# Minibinder substitutions against 7,8-dihydroneopterin aldolase

The target was a bacterial 7,8-dihydroneopterin aldolase.

Target sequence: MRDQPLDEIQIRDLLLRCVIGINDWERDIKQDVLINVTLYADLSAACASDHITDTIDYFTLCERISAHVEGSEHLLVEAMAEHLAGLCLEDPRVVRCRVSVEKPGALRFAQSVGVAIHRSRD

Starting binder sequence: MSREEIAEEMRRMLRRYARKVEGEEERRRRVQVLILILRRRLARRGYPISREEAIRILREKGVIR

Structure prediction before any mutation:
């Protein structure tokens, strides 16, 4: 009855560099990737307690995202996004996530190209 | 939001993300990415501007050439 939309944790505009893309010339260079993540969860316990153990450790998640991306050589942004969504869902308190991975400046006629995927626990 | 505030936000991003970047072409690409991020931040705050207007402001303020 008092159903509320889930709360959000946002990692906005995480700018990283990695090897990404299917073209031969892409396999030897690092490109900018722009990452946006939203975690959907109930944050009421943390909001009430002001206690770090009652919230999702999004600092560590951001570090893990950065480490994976910077060490990765994905062919497809879809595959990168899928891996990042898996990281997002490791904390069982995360109900859903939205992961956006973009290659800014990869196309001359567009500001960026990329994907946004939605994944939920069920 | 003033033109000077816009310029200062870009200056902060340049300091953070555009440290000694190898090559003029690589720096130019990074600047274009930061302009995209700037425009998205401004739009979220209710101040959308075009890419061309962003470039005009940043050139006027001496932030980019």

All structures and effects on binding were computational predictions, not measurements.

## Step 1: R30E, L36V and I37V

With R30E, L36V and I37V, predicted affinity fell sharply. In the starting design, binder R30 formed a salt bridge with target D32 and lay against target L15. Binder L36 met target Q111, and binder I37 met target D13 and L34.

The variant could not be placed reliably on the target. Glutamate probably repelled target D32, and the valines may have been too short, but the effects could not be separated. The starting design remained the parent.

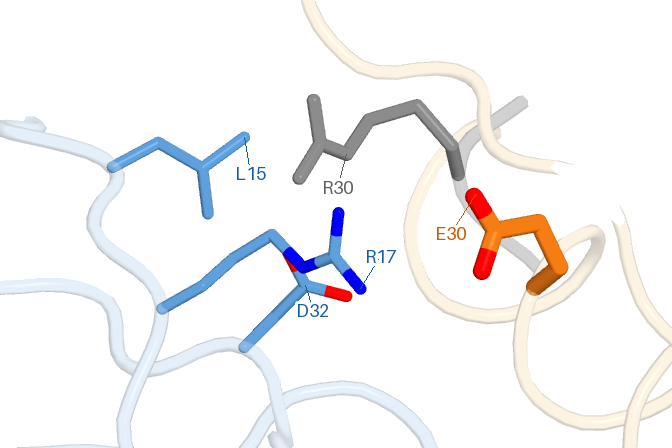
R30E near target L15, R17 and D32, with the old side chain in gray, the new one in orange and target residues in blue. Throughout, dashed lines are the polar contacts of just the one model drawn; the text follows the consensus of the predictions, so the two can differ.

## Step 2: Y17F

Y17F left predicted affinity essentially unchanged and was not kept. Both aromatic rings rested against target L15 from this binder loop position, suggesting that the tyrosine hydroxyl added little.

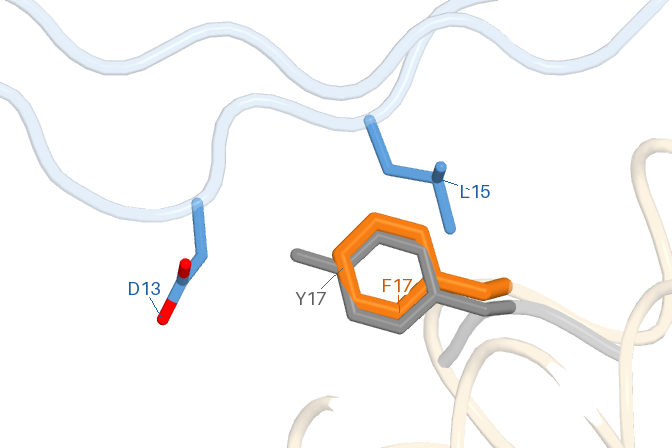
Y17F beside target D13 and L15.

## Step 3: K20G and L36R

The combination of K20G and L36R underperformed in silico and was dropped. Binder K20, in a loop, had no persistent target contact, while L36 on binder helix 2 touched target Q111. No dependable bound structure emerged. A long, charged arginine may have fitted poorly in place of leucine, or glycine may have loosened the loop.

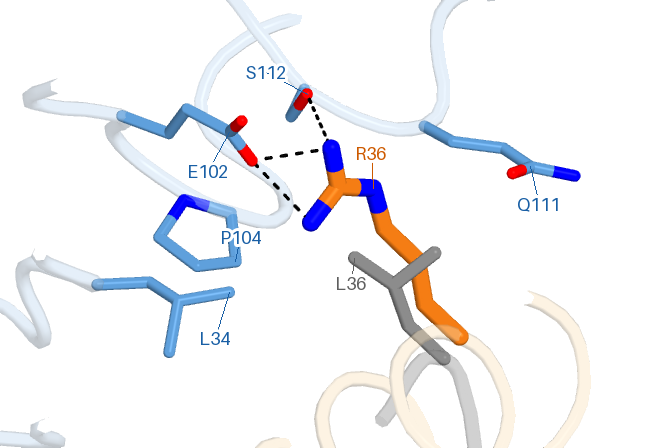
L36R with target L34, E102, P104, Q111 and S112.

## Step 4: R51K

The predicted effect of R51K was neutral, so the parent stayed. Binder R51, on helix 3, only grazed target Q111. Lysine kept the charge but lost that marginal contact, which apparently mattered little in this parent.

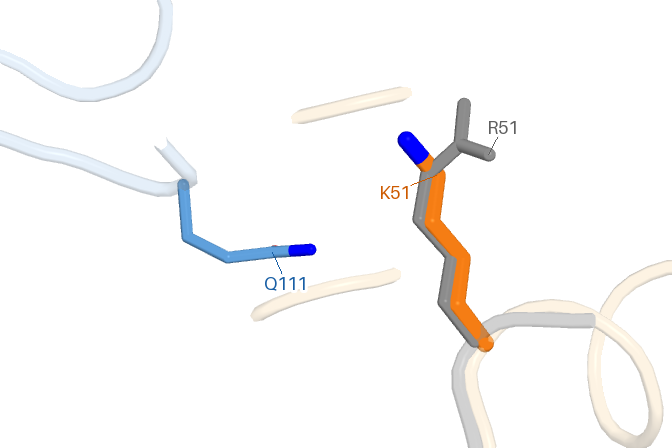
R51K near target Q111.

## Step 5: E22K and I55V

E22K with I55V performed about as well as the parent in silico, and neither was retained. Neither binder position, 22 in a loop or 55 in helix 3, engaged the target consistently before or after. That probably explained why even a charge reversal was tolerated.

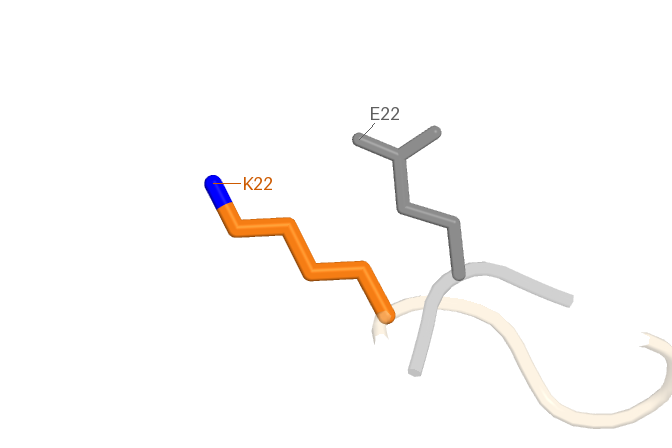
E22K, with no target residue close enough to draw.

## Step 6: E26D

E26D raised predicted affinity and became the new parent. Both acids formed a salt bridge from binder helix 2 to target R17, but aspartate is shorter by a methylene group. Elsewhere, the backbone of binder K20 gained a hydrogen bond to target R17, while binder R30 lost its packing against target L15. The shorter acid may have held the target arginine where the binder loop could also reach it.

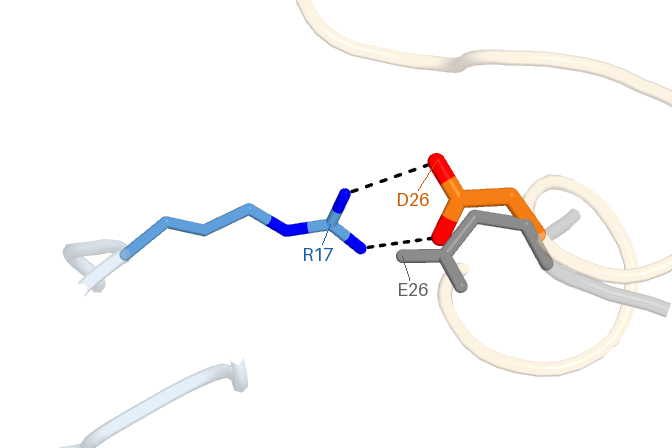
E26D beside target R17.

## Step 7: R3D, Q32A and V33A

R3D, Q32A and V33A together made a better predicted binder, and all were carried forward. Binder position 3, in helix 1, stayed out of the interface. On binder helix 2, A32 brushed target G105, where glutamine had made no lasting contact, and A33 preserved valine's packing against target L15 and P104.

Binder R29 gained a hydrogen bond to target Q31 and contact with target G105, and binder R30 settled against target D32. Smaller side chains plausibly let the helix sit closer, although no substitution was tested alone.

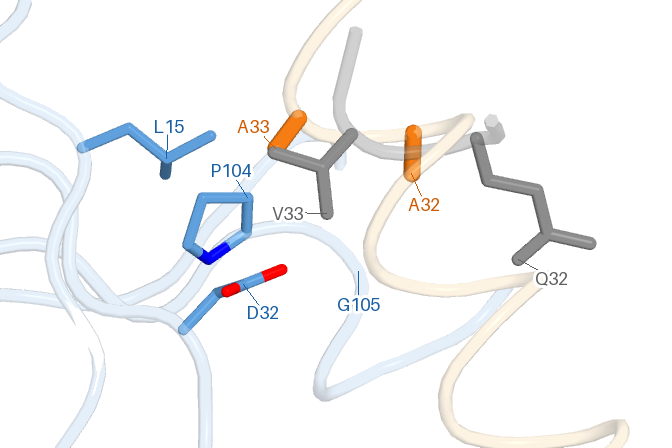
V33A and Q32A with target L15, D32, P104 and G105.

## Step 8: E22K, A33L and R44M

The predicted effect of E22K, A33L and R44M was strongly negative, and the parent was kept. Binder A33 had fitted against target L15 and P104. Binder R44 had formed a salt bridge with target D13 while lying against the like-charged target R12.

The variant had no reliable binding mode. Leucine may have crowded a tight spot, and methionine could not replace the salt bridge. E22K, outside the interface and tolerated in step 5, seemed a less likely cause.

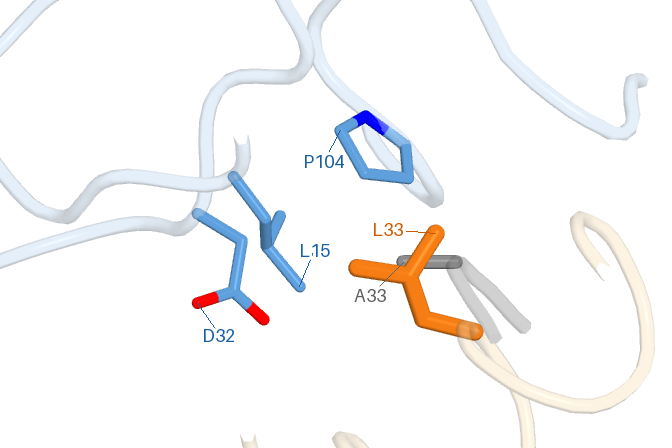
A33L near target L15, D32 and P104.

## Step 9: R28E, R29Y and R39H

R28E, R29Y and R39H gave a much poorer predicted binder, which was discarded. Binder Y29 still lay against target G105 but lacked arginine's hydrogen bond to target Q31. Binder H39 only skimmed target Q111, to which arginine had hydrogen-bonded. R28E removed a like-charge pairing with target R108, yet no salt bridge replaced it. The lost hydrogen bonds may have contributed, though their separate costs were unknown.

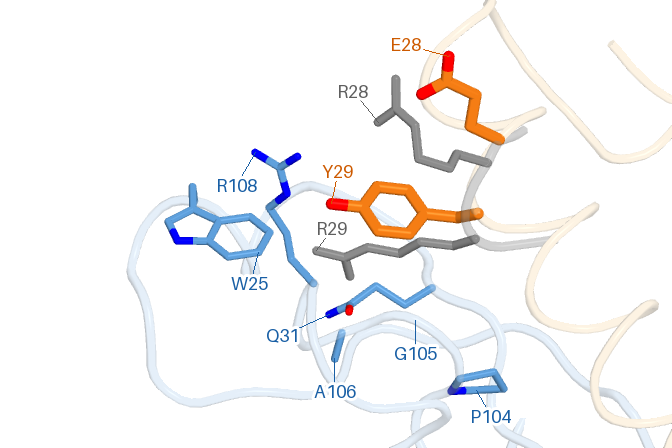
R29Y and R28E with target residues including Q31, G105 and R108.

## Step 10: R29N and R30D

Predicted affinity fell steeply with R29N and R30D, so neither was adopted. Binder N29 lost the contacts with target Q31 and G105, and binder D30 put an acid near target D32 in place of a salt bridge.

The binder shifted, its Y17 forming hydrogen bonds with target R17 and D32 and its E24 pairing with target K30. These new contacts apparently could not compensate for the two arginines.

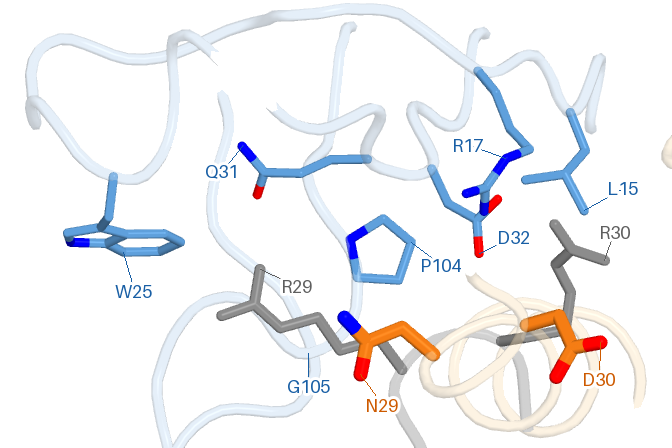
R29N and R30D with target residues including R17, Q31, D32 and G105.

## Step 11: D3E, R29P and L36I

The variant with D3E, R29P and L36I underperformed by a wide margin in silico and was set aside. Binder position 3 still had no stable contact. Binder P29 gave up target Q31 and G105 for a glancing contact with target D32, against which binder R30 no longer packed.

Binder I36 met target P104 as well as Q111, and binder Y17 gained a hydrogen bond to the backbone of target D13. Proline was the likeliest liability, since it removed arginine's contacts and tends to disrupt helices.

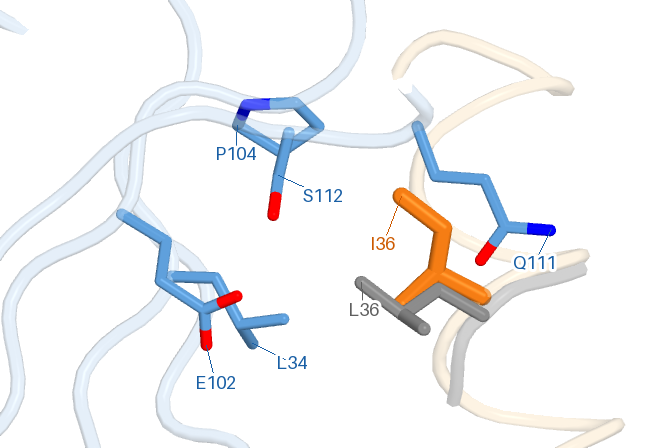
L36I among target L34, E102, P104, Q111 and S112.

## Step 12: L36I and R39N

Paired with R39N, L36I outperformed the parent in silico, and both substitutions were kept. Binder I36 retained contact with target Q111 and added target L34, a suitable hydrophobic partner for its branched side chain. Binder N39 lost the hydrogen bond to target Q111, which thus appeared dispensable. Better packing was a plausible explanation, but the gain belonged to the pair.

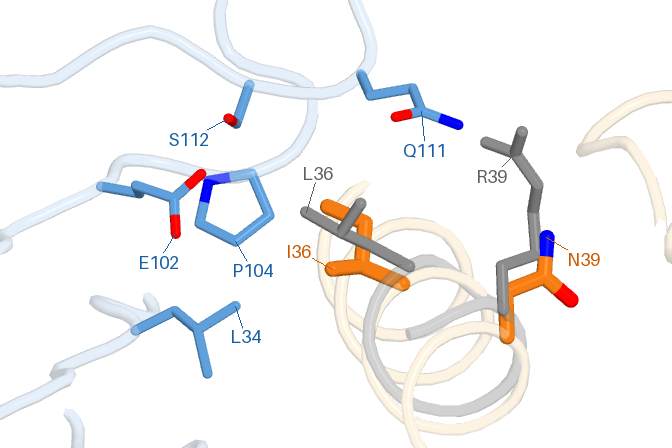
L36I and R39N with target L34, E102, P104, Q111 and S112.

## Step 13: R28D and R30Q

R28D and R30Q had a large negative predicted effect and were rejected. In the parent, binder R28 hydrogen-bonded to the backbone of target G105 and lay along target R108 despite their like charges; aspartate did neither. Binder Q30 scarcely reached target D32 and could not form a salt bridge. Binder R29 also lost its hold on target Q31, G105 and A106, suggesting that these neighboring arginines supported one another's placement.

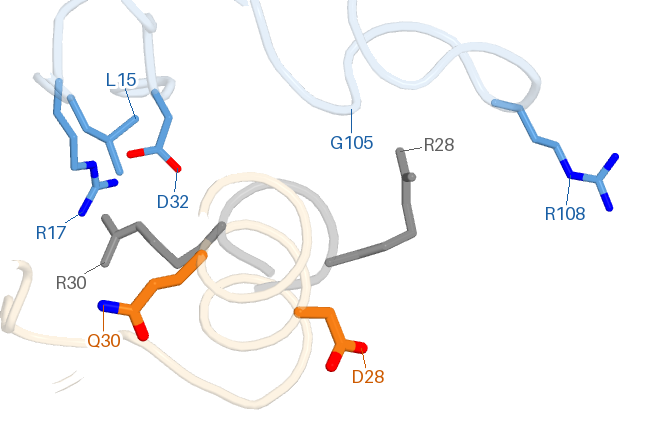
R30Q and R28D near target L15, R17, D32, G105 and R108.

## Step 14: R30E and R51F

Combining R30E with R51F produced a far poorer predicted binder, and the parent stood. Binder R30 had paired with target D32, and binder R51 had rested on target Q111. As in step 1, a design carrying R30E had no trustworthy placement. This pointed to repulsion from target D32, although a cost from phenylalanine could not be excluded.

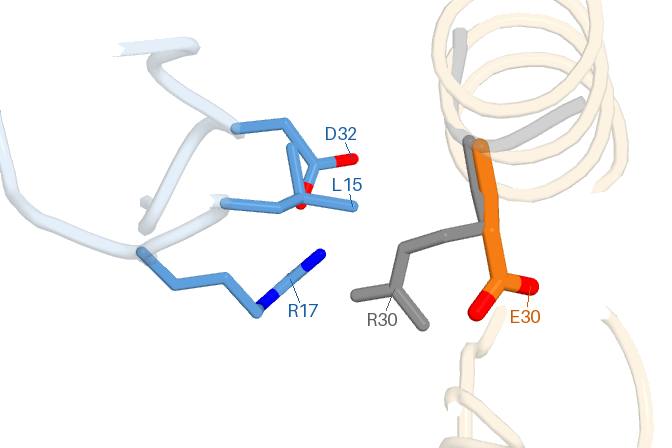
R30E beside target L15, R17 and D32.

## Step 15: L34T

Predicted affinity fell with L34T, so leucine stayed. Binder L34 made only light contact with target L15, and threonine made none that persisted. So small a contact hardly explained the result. Threonine, being polar and less favorable in helices, may also have destabilized binder helix 2.

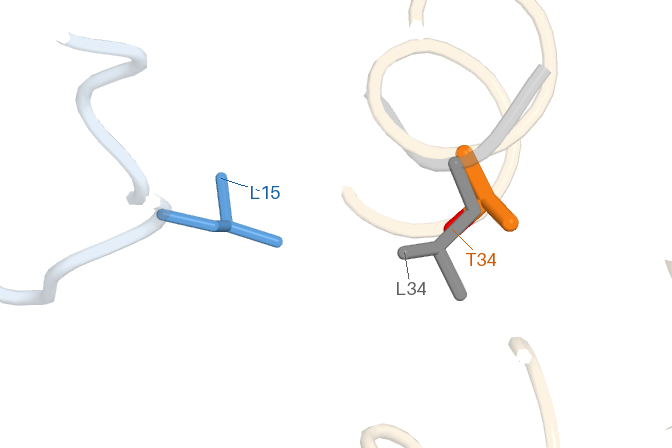
Binder L34T near target L15.

## Step 16: Y17L and R28Y

Y17L and R28Y underperformed in silico and were not carried forward. Binder L17 lost the contact with target L15 that both aromatic residues had made. Binder Y28 lay against target G105 but lacked the backbone hydrogen bond and the contact with target R108. Binder R29 also slipped off target A106. Either substitution could have accounted for the decline.

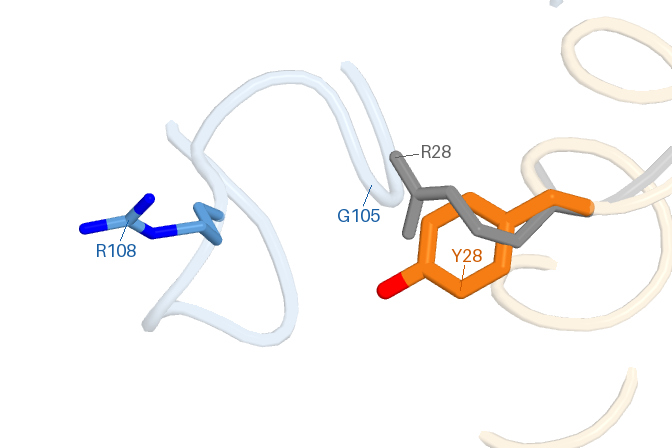
R28Y with target G105 and R108.

## Step 17: E22K, A32Q and I36L

The predicted effect of E22K, A32Q and I36L was negative, leaving the parent in place. Binder position 22 remained outside the interface. Binder Q32 brushed target G105 but no longer P104, and binder R29 lost target A106. Binder L36 only skimmed target L34, E102, Q111 and S112, whereas isoleucine had packed against target L34 and Q111. These two reversions were consistent with steps 7 and 12, without isolating either position.

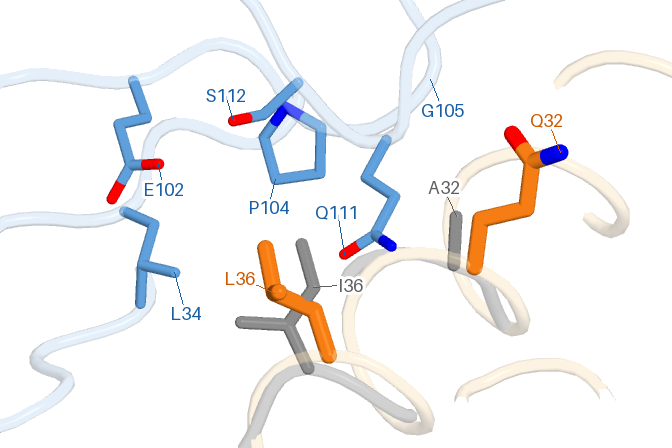
I36L and A32Q with target residues including L34, P104, G105 and Q111.

## The best design and what the predictions favored

The best design came from step 12 and carried R3D, E26D, Q32A, V33A, L36I and R39N. It was a far better predicted binder than the starting design, with a confidently modelled interface.

Final binder sequence: MSDEEIAEEMRRMLRRYARKVEGEEDRRRRVAALIIILNRRLARRGYPISREEAIRILREKGVIR

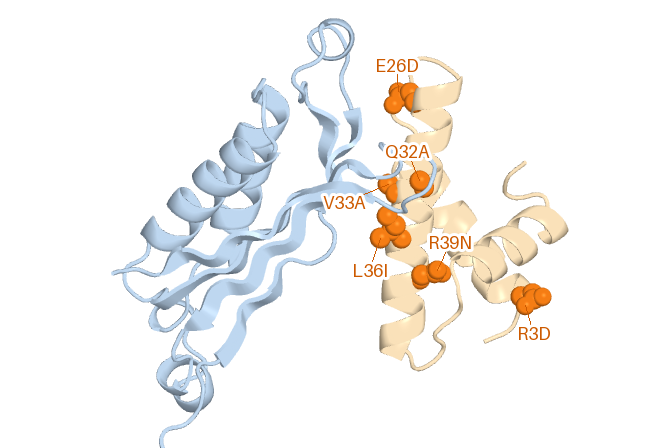
The final complex, with the target in pale blue, the binder in pale orange and side chains that differ from the start as orange spheres.

The predictions favored an interface carried by binder helix 2, with charged residues flanking a compact nonpolar middle. At one end, aspartate was preferred to glutamate at binder position 26, facing target R17. Arginines suited binder positions 28, 29 and 30, reaching the target's G105 backbone, Q31 and D32, respectively. At the other end, binder R40 and R44 paired with target D13, and R40 also with target E102. Binder E25 paired with target R108, though it and R40 were never varied.

In the middle, the favored combination was alanine at binder positions 32 and 33 and isoleucine at 36 and 37, against a target surface including L15, L34 and P104. Leucine at binder position 34 and an aromatic ring at binder position 17 appeared to support this patch.

The predictions disfavored designs with an acid or glutamine at binder position 30, replacements for binder R28, R29 or R44, leucine at 33, threonine at 34 or arginine at 36. Most of these were tested alongside other substitutions, so the firmest warning was the repeated one: every variant lacking binder R29 or R30 was a much poorer predicted binder.